# Supplementary Note: Side-Chain Changes in a Minibinder Against a Bacteroidota Transcriptional Regulator

The surface covered by the binder is a patch made of one exposed strand, the loops on either side of it, and part of a nearby helix. It belongs to a helix-turn-helix transcriptional regulator from Bacteroidota, one of a broad class of proteins that control genes by binding DNA. Every structure and every binding effect described here was computed; nothing was measured.

Target sequence: MKPILAVLSDGVQSEDLFVAKEVRLPFFSNEFHFHEECQLVHIVKSSGKRIIGDLVDYFESGELIFLGSNIPHVWHNTQEQTNGDEPEPYAHSLSIYFNPSKLLLHLSAFGNVRKIESFLNKAQRGVELKGRSRDMVVKLMYQILQQEGLQKIITLLDILNIMSSSDTEYDLLASINYINYYQYNDSKRMDQVFKYIFDNFREDISLNTIADVANMNTFAFCRFFKARTQKSFTQFVNETRIGYACKLLGHKETSITDIAYECGFNNVSNFNRFFKVIKKVSPREYRNQILS

Starting binder, a minibinder of 90 residues: SIFEEVKKDIDYLKDFLEKNPDVSGWIEIILVFGNGITIWLRLKRDKKDKDSFILIVTVKDPDGEKRELTLENKFDEPVDFDKIEEFLNS

A model of the two together, with the target as the first chain:
């Protein structure tokens, strides 16, 4: 099954290093998603199915999960049948969100952060805390909700220290071969897309073809490409073709008609129109300028 | 900002109630910021008008003082976020 591109949450870019959230709902209804912030999640009351990276399994009340940046996740349960007009919440969770790069930058000013960095690297697979380590961190999560000022920061650091300790009890969730596809593949995905365009722009490239290269459906690809390049796919390909045409125009013996077809345009009229839009002069005028 | 986080969570809770008409109780998100501000966001479908909901925003300042804003809204109308922002900044 093709992985679903999760909507990137804006996350909290608060003035503070972190934000804690307590959620009380009849059931969780979030879409499968990812975000830049790390998230420590305690499920106070709920049960159902979860997806964390490539892991699909069940969850129950009491679990404590730490998610690294951009790991896709969702907890999903069914609405509990009520016995009256005011049912108790069945989806109750505590979360702490923080930006790991911002946190590490601040902490590195005070000392060695290698253990925390090592833990954050493990968190690329998701970390489920267990045993006494889980119990200690859960207790601290409740405390941070009620604390003020510097004490909150001290408690956050205590949580990080416990999680990054060599004797911490935990399981890794996503499979041993799991690579954080969305973080790594966004860069690699664009490289593959650009390489394909530059190798093939002289031929027709269908949206289906380039979307398949990106491992996306066509709608997702168009949004992704526009977000990353600030251009539509068609515009980018035409600009690439015109750039190549400019190189060929430096050779005075090649006809403008032949150049248009060599660059991948289906007719000279479109070539002349796009060339003038992009270069602000006709192909003939451009050739005269560079050969003079 | 605190307002942008509050707005996002109010929109989430509103959408949750709208998509789940059988939910009749209070739903809630509590936001705890490092600067000491705590915000409760509580929504409930109005028992007397199923096309409407009640939103309660409670703010606890770092000094422990609480203040509260109650809004009644129809699901098909936009939430008055200007009023909420003014309340948060008051």
């Amino acid at each position: 099954m093709k992985p679903i591109l999760a909507v990137l949450s804006d996350g909290v870019q608060s003035e503070d290093l972190f934000v804690a959230k307590e959620v009380r709902l009849p059931f969780f209804s979030n879409e499968f998603h990812f975000h830049e912030e790390c998230q420590l999640v305690h499920i106070v009351k709920s049960s159902g199915k979860r997806i964390i990276g490539d892991l699909v399994d069940y969850f129950e009340s009491g679990e404590l999960i730490f998610l690294g940046s951009n790991i896709p996740h969702v907890w999903h349960n069914t609405q509990e049948q009520t016995n009256g007009d005011e049912p108790e919440p069945y989806a109750h969770s505590l979360s702490i969100y923080f930006n790991p790069s911002k946190l590490l930058l601040h902490l590195s000013a005070f000392g060695n952060v290698r253990k925390i960095e090592s833990f954050l690297n493990k968190a690329q697979r998701g970390v489920e805390l267990k045993g006494r380590s889980r119990d200690m961190v859960v207790k601290l999560m409740y405390q941070i909700l009620q604390q003020e000022g510097l004490q909150k920061i001290i408690t956050l650091l205590d949580i990080l220290n416990i999680m990054s300790s060599s004797d911490t009890e935990y399981d890794l969730l996503a499979s041993i071969n799991y690579i954080n596809y969305y973080q790594y593949n966004d860069s690699k995905r664009m490289d593959q897309v650009f390489k394909y365009i530059f190798d093939n722009f002289r031929e027709d490239i269908s949206l289906n073809t380039i979307a398949d290269v990106a491992n996306m459906n066509t709608f997702a690809f168009c949004r992704f490409f526009k977000a990353r390049t600030q251009k539509s796919f068609t515009q980018f390909v035409n600009e690439t073709r015109i750039g190549y045409a400019c190189k060929l125009l430096g050779h005075k013996e090649t006809s403008i008609t032949d150049i248009a077809y060599e660059c991948g345009f289906n007719n000279v009229s479109n070539f002349n129109r796009f060339f003038k839009v992009i270069k602000k002069v006709s192909p003939r005028e451009y050739r005269n300028q560079i050969l003079s | 900002s605190i307002f942008e986080e509050v707005k996002k969570d109010i929109d989430y809770l509103k959408d949750f109630l709208e998509k789940n008409p059988d939910v009749s109780g209070w739903i809630e998100i509590i936001l705890v910021f490092g600067n000491g501000i705590t915000i409760w966001l509580r929504l409930k479908r109005d028992k007397k008008d199923k096309d409407s909901f009640i939103l309660i925003v409670t703010v606890k300042d770092p000094d422990g003082e609480k203040r509260e804003l109650t809004l009644e809204n129809k699901f098909d109308e936009p939430v008055d976020f200007d009023k909420i922002e003014e309340f948060l900044n008051s």

On the target, the strand runs from V19 to L25 and mixes hydrophobic residues with charged ones (K21, E22, R24). The loops contribute D10 to F18 on one side and P26 to N30 on the other, and the helix contributes L145, E148 and K152. The starting binder met this surface with two elements. Its first helix placed E5 and D9 by the target's K21, and Y12 and F16 by L25 and the loop after it. Its first strand, residues 27 to 33, lay along the target's strand, with E28, I30 and V32 pairing backbone to backbone with R24, E22 and A20.

Changes were tried one after another, each on the best design so far, called the parent. The starting binder was the first parent.

## Trial 1: I30T

I30T was worth a look, because it was predicted to improve binding to the target by a large margin. Residue 30 lies mid-strand on the binder, opposite the target's E22. The isoleucine paired with E22 through its backbone and also rested its side chain against it. Threonine kept the backbone pairing but not the side-chain packing, while the neighboring I29 gained contact with the target's K21. A likely reason is that a smaller, partly polar side chain sits more comfortably beside a charged glutamate than a purely greasy one. I30T was carried forward as the new parent.

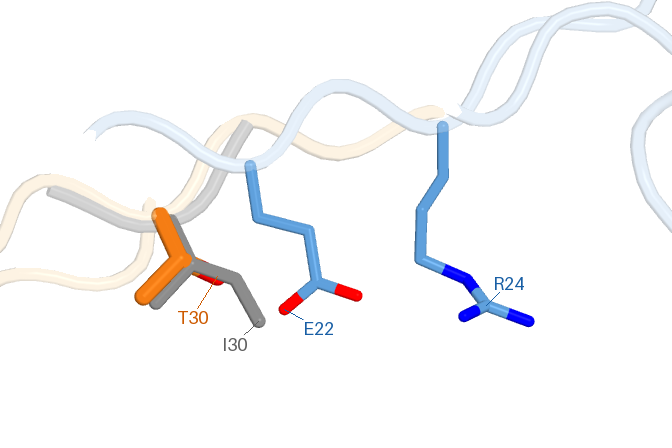
Close-up of I30T, with the old side chain in gray, the new one in orange and the target's E22 and R24 in blue. Dashes in these pictures mark polar contacts in a single prediction; some don't hold up in repeat predictions, and the text doesn't count them.

## Trial 2: K44R

Following K44R, predicted binding to the target was essentially unaltered. Residue 44 is on the binder's second strand. In the parent its lysine had no lasting contact with the target, and neither did the arginine that replaced it. Since both side chains are positively charged, the change probably offered the target little that was new. One backbone pairing, between the binder's G34 and the target's F18, was lost without a visible cost. The parent stayed as it was, with I30T alone.

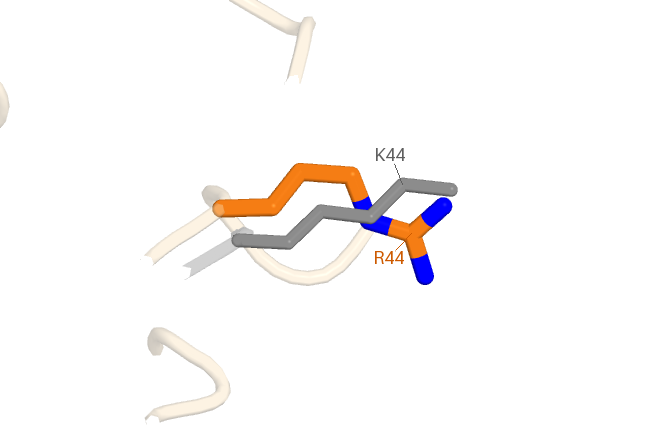
Close-up of K44R, with no target residue near enough to be drawn.

## Trial 3: E28A

In terms of binding the target, E28A presumably made the binder inferior to the parent, by a plain margin in the prediction. Residue 28 sits on the binder's first strand across from the target's R24. Alanine preserved the backbone pairing with R24, so the strand contact itself survived. Nearby, E5 gained packing on the target's K21 while I29 lost its own. What disappeared at position 28 was a negative charge next to a positive one, and that loss may account for the weaker result. The change was not kept.

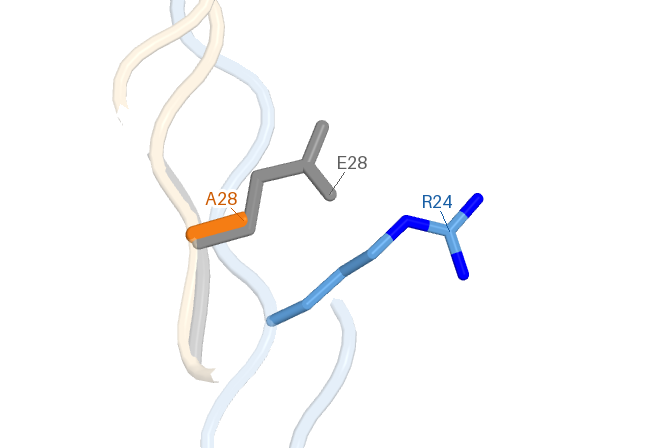
Close-up of E28A, with the target's R24 drawn.

## Trial 4: E5N/L31K

What E5N/L31K produced, where the target was concerned, was much weaker predicted binding. Both binder residues lie near the target's K21, E5 on the first helix and L31 on the first strand. In the parent, E5 formed a salt bridge with K21 and its side chain hydrogen-bonded to the backbone of S9, while L31 packed on K21. The new asparagine packed on D10 instead, and the new lysine brought a second positive charge up to K21. Together the changes probably replaced attraction with repulsion around that lysine, though the trial cannot say which mattered more. The parent was retained.

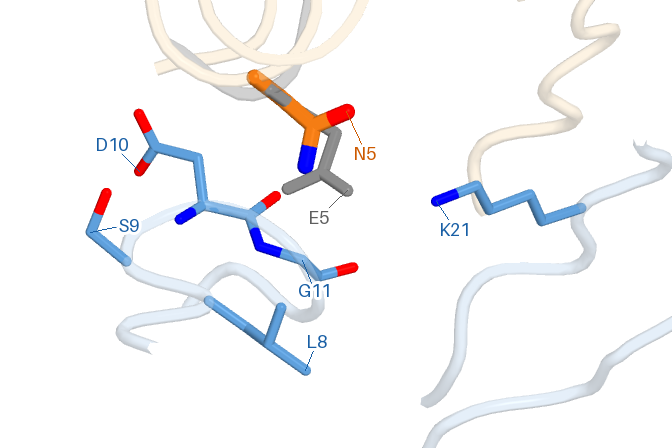
Close-up of E5N, with the target's L8, S9, D10, G11 and K21 drawn.

## Trial 5: Y12R/E28P

Were the binder to carry Y12R/E28P, its affinity for the target would be expected to fall sharply. Y12, on the first helix, had packed on the target's L25 and hydrogen-bonded to S29 and N30; E28 had paired with R24 through its backbone. Neither replacement could be placed reliably in the model, so its contacts explain little. In general, arginine is a poor substitute for an aromatic ring against a hydrophobic residue such as L25, and proline fits badly into paired strands. The two effects cannot be separated here. The parent did not change.

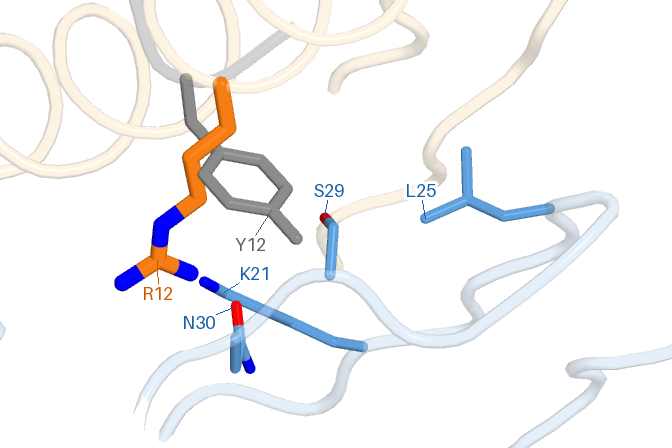
Close-up of Y12R, with the target's K21, L25, S29 and N30 drawn.

## Trial 6: E28Y

E28Y was worth a look, because it was predicted to impair binding to the target severely. On paper the tyrosine did more than the glutamate: it kept the backbone pairing with the target's R24, added a hydrogen bond to it and packed against it. E5 also gained packing on K21, while I29 lost its contact there. The extra contacts therefore do not explain the result. One possibility, which also fits E28A, is that a neutral side chain cannot replace the negative charge facing R24. The parent still carried only I30T.

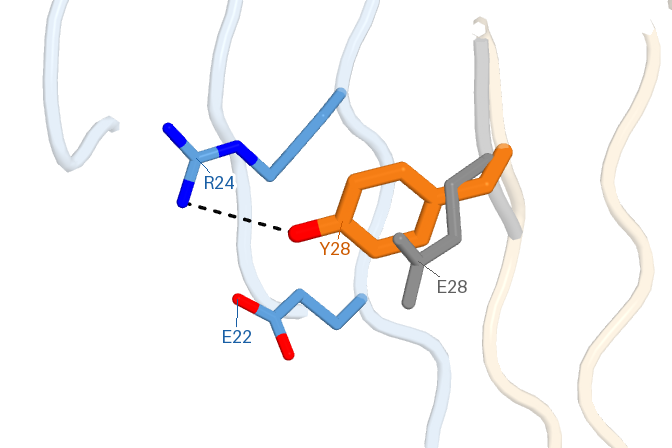
Close-up of E28Y, with the target's E22 and R24 drawn.

## Trial 7: E5R

Following E5R, predicted binding to the target was greatly reduced. The parent's glutamate, on the first helix, had a salt bridge with the target's K21 and a side-chain hydrogen bond to the backbone of S9. Arginine gave up both, reaching the backbone of L8 and packing on V19 instead. The likely reason is charge: a positive side chain took the place of the negative one that had been matched to K21. E5R was set aside.

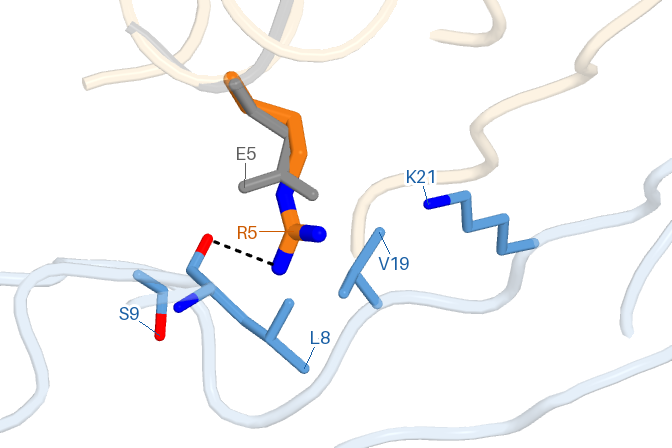
Close-up of E5R, with the target's L8, S9, V19 and K21 drawn.

## Trial 8: F16L

In terms of binding the target, F16L presumably made the binder plainly inferior to the parent. F16, on the first helix, had packed on the target's L25, P26, F27 and S29. Leucine still reached the first three but no longer S29. Around it, Y12 exchanged a hydrogen bond to N30 for one to the backbone of S29, and I29 lost its packing on V23. Leucine is smaller and has no aromatic ring, so it probably covered this hydrophobic stretch less fully. Phenylalanine stayed in the parent.

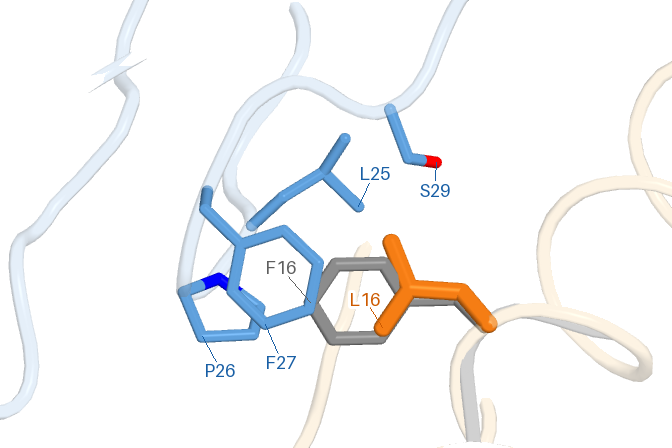
Close-up of F16L, with the old binder laid onto the new pose and the target's L25, P26, F27 and S29 drawn.

## Trial 9: V32S/N35S

What V32S/N35S produced, where the target was concerned, was plainly tighter predicted binding. V32, on the first strand, had paired with the target's A20 through its backbone and packed on L145 and K152. Serine kept the pairing and exchanged that packing for a hydrogen bond to K152. In the loop that follows, position 35 kept its backbone hydrogen bond to D16, and its new serine side chain added another. G34 also gained a backbone hydrogen bond to D16. Small polar side chains probably suit these charged neighbors, but the credit cannot be divided between the two changes. Both were carried forward, giving a parent with I30T/V32S/N35S.

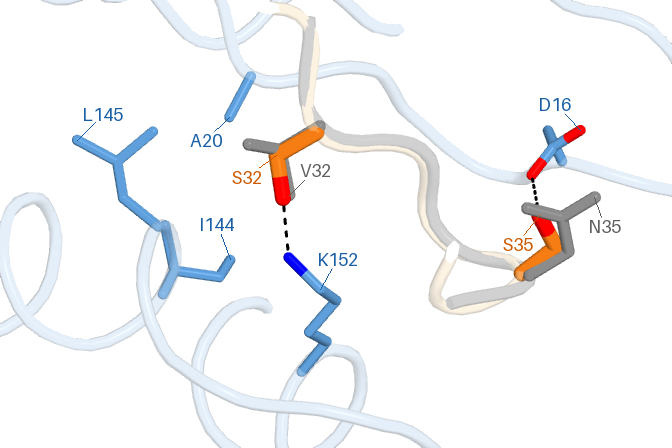
Close-up of V32S and N35S, with the target's D16, A20, I144, L145 and K152 drawn.

## Trial 10: I29Y/K60E

Were the binder to carry I29Y/K60E, its affinity for the target would be expected to fall, by a plain margin. On the first strand, I29 had packed on the target's K21; the tyrosine packed on V23 and L25 instead. On the third strand, K60 had formed a salt bridge with E148, and the glutamate set two negative charges near each other. Y12 also lost its packing on L25, and E5 its hydrogen bond to the backbone of S9. The reversed charge at position 60 is a plausible cause, but the tyrosine may have contributed. The parent stood.

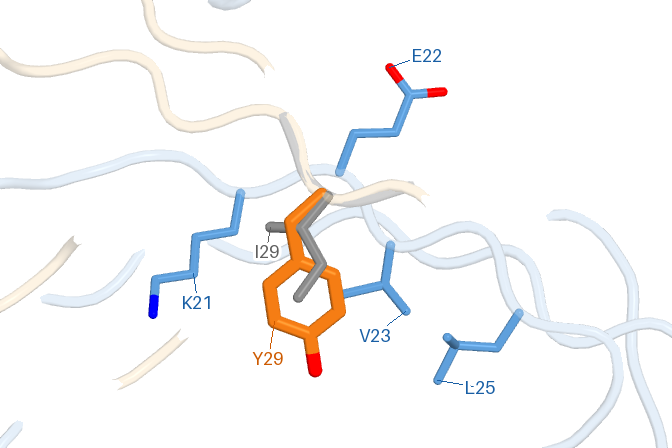
Close-up of I29Y, with the target's K21, E22, V23 and L25 drawn.

## Trial 11: Y12F/K44R

Y12F/K44R was worth a look, because it was predicted not to move binding to the target appreciably. Y12 had packed on the target's L25 and N30 and hydrogen-bonded to S29 and N30. Phenylalanine lost the hydrogen bonds but kept the packing, while residue 44 again had no lasting contact in either form. The aromatic ring probably matters more at position 12 than the hydroxyl group, although a small opposing effect from K44R cannot be excluded. The parent kept its tyrosine and lysine.

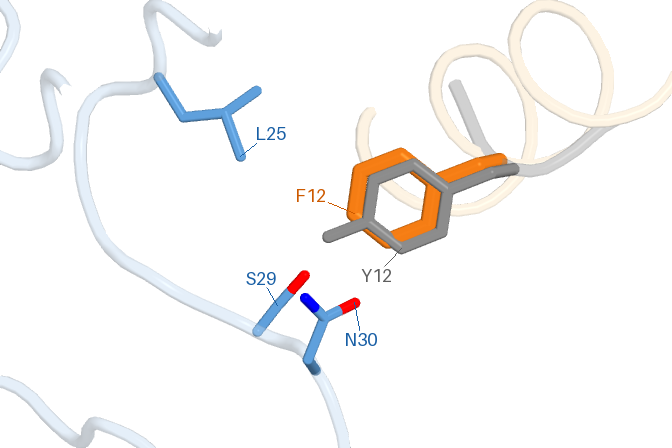
Close-up of Y12F, with the target's L25, S29 and N30 drawn.

## Trial 12: I2V

Following I2V, predicted binding to the target was much the same. Residue 2, near the start of the first helix, only grazed the target's D16, whether as isoleucine or as valine. E5 lost a hydrogen bond to S9, with no apparent penalty. Valine is just slightly smaller and equally hydrophobic, so little difference would be expected at the edge of the interface. The parent was unchanged.

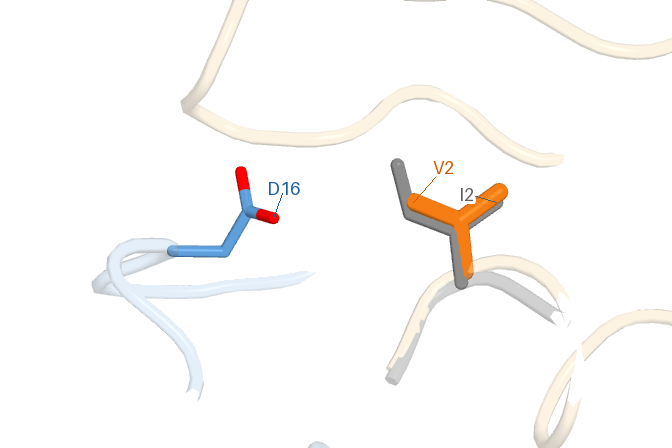
Close-up of I2V, with the target's D16 drawn.

## Trial 13: E4P

In terms of binding the target, E4P presumably made the binder superior to the parent, by a plain margin in the prediction. E4, early in the first helix, had no lasting contact with the target, whereas the proline packed on Q13. Its neighbor E5 moved with it, giving up its contacts with S9 for packing on V12, a backbone pairing with Q13 and a side-chain hydrogen bond to the backbone of Q13. The gain probably reflects this closer fit to the target's loop. E4P joined the parent, which now carried E4P/I30T/V32S/N35S.

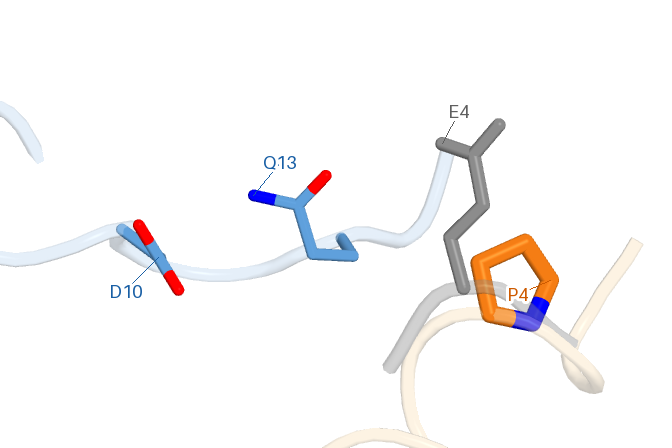
Close-up of E4P, with the target's D10 and Q13 drawn.

## Trial 14: I29V

What I29V produced, where the target was concerned, was unaltered predicted binding. The isoleucine had packed on the target's V23, and the valine made only light contact with V23 and E22. Both are hydrophobic and close in size, which may be why the lost packing made no visible difference. The parent kept isoleucine.

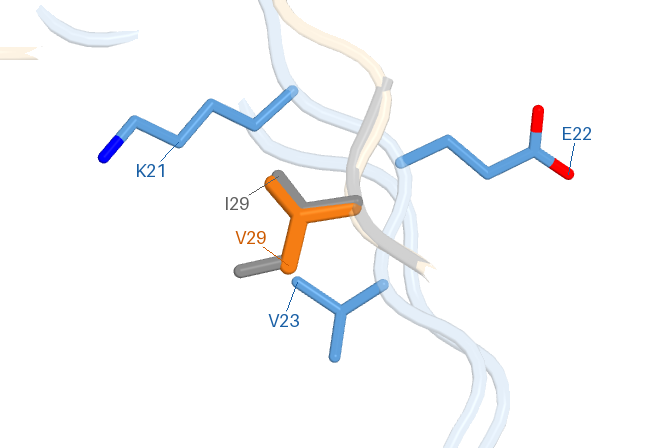
Close-up of I29V, with the target's K21, E22 and V23 drawn.

## The Overall Best Design

The best design was the parent set at trial 13, carrying E4P/I30T/V32S/N35S. Its binding was predicted to be far better than that of the starting binder, and its modelled interface was confident.

Final binder sequence: SIFPEVKKDIDYLKDFLEKNPDVSGWIEITLSFGSGITIWLRLKRDKKDKDSFILIVTVKDPDGEKRELTLENKFDEPVDFDKIEEFLNS

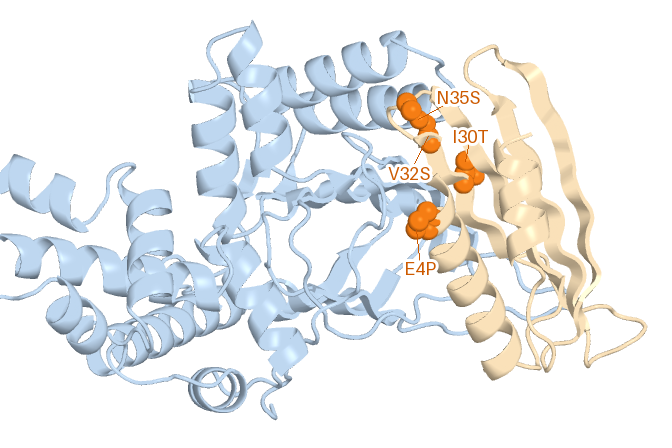
The whole final complex, with the target in pale blue, the binder in pale orange and the side chains that differ from the start shown as orange spheres.

## What This Target Wants From a Binder

The predictions favored a binder whose first helix and first strand both match the target's charges. The target's K21 called for a negative side chain at binder position 5: arginine there was costly, and so was asparagine, though only alongside L31K. R24 likewise favored glutamate at position 28, where alanine and tyrosine both did worse even with the backbone pairing intact; proline also failed, but together with Y12R.

The hydrophobic stretch around L25, P26 and F27 favored aromatic rings. Phenylalanine outperformed leucine at position 16, and position 12 seemed to tolerate either tyrosine or phenylalanine.

Along the binder's strand, threonine was favored over isoleucine at position 30, facing E22. Serines at 32 and 35, near K152 and D16, helped as a pair. Position 29 accepted isoleucine or valine. Proline at position 4 was favored where the helix meets the loop at Q13, while positions 2 and 44 had little influence.

The main things to avoid, on these predictions, are added positive charge near K21 and the loss of negative charge opposite R24. Negative charge near E148 is also suspect, though it was tried only together with I29Y. Extra contacts alone were no guarantee of a better prediction, as E28Y showed.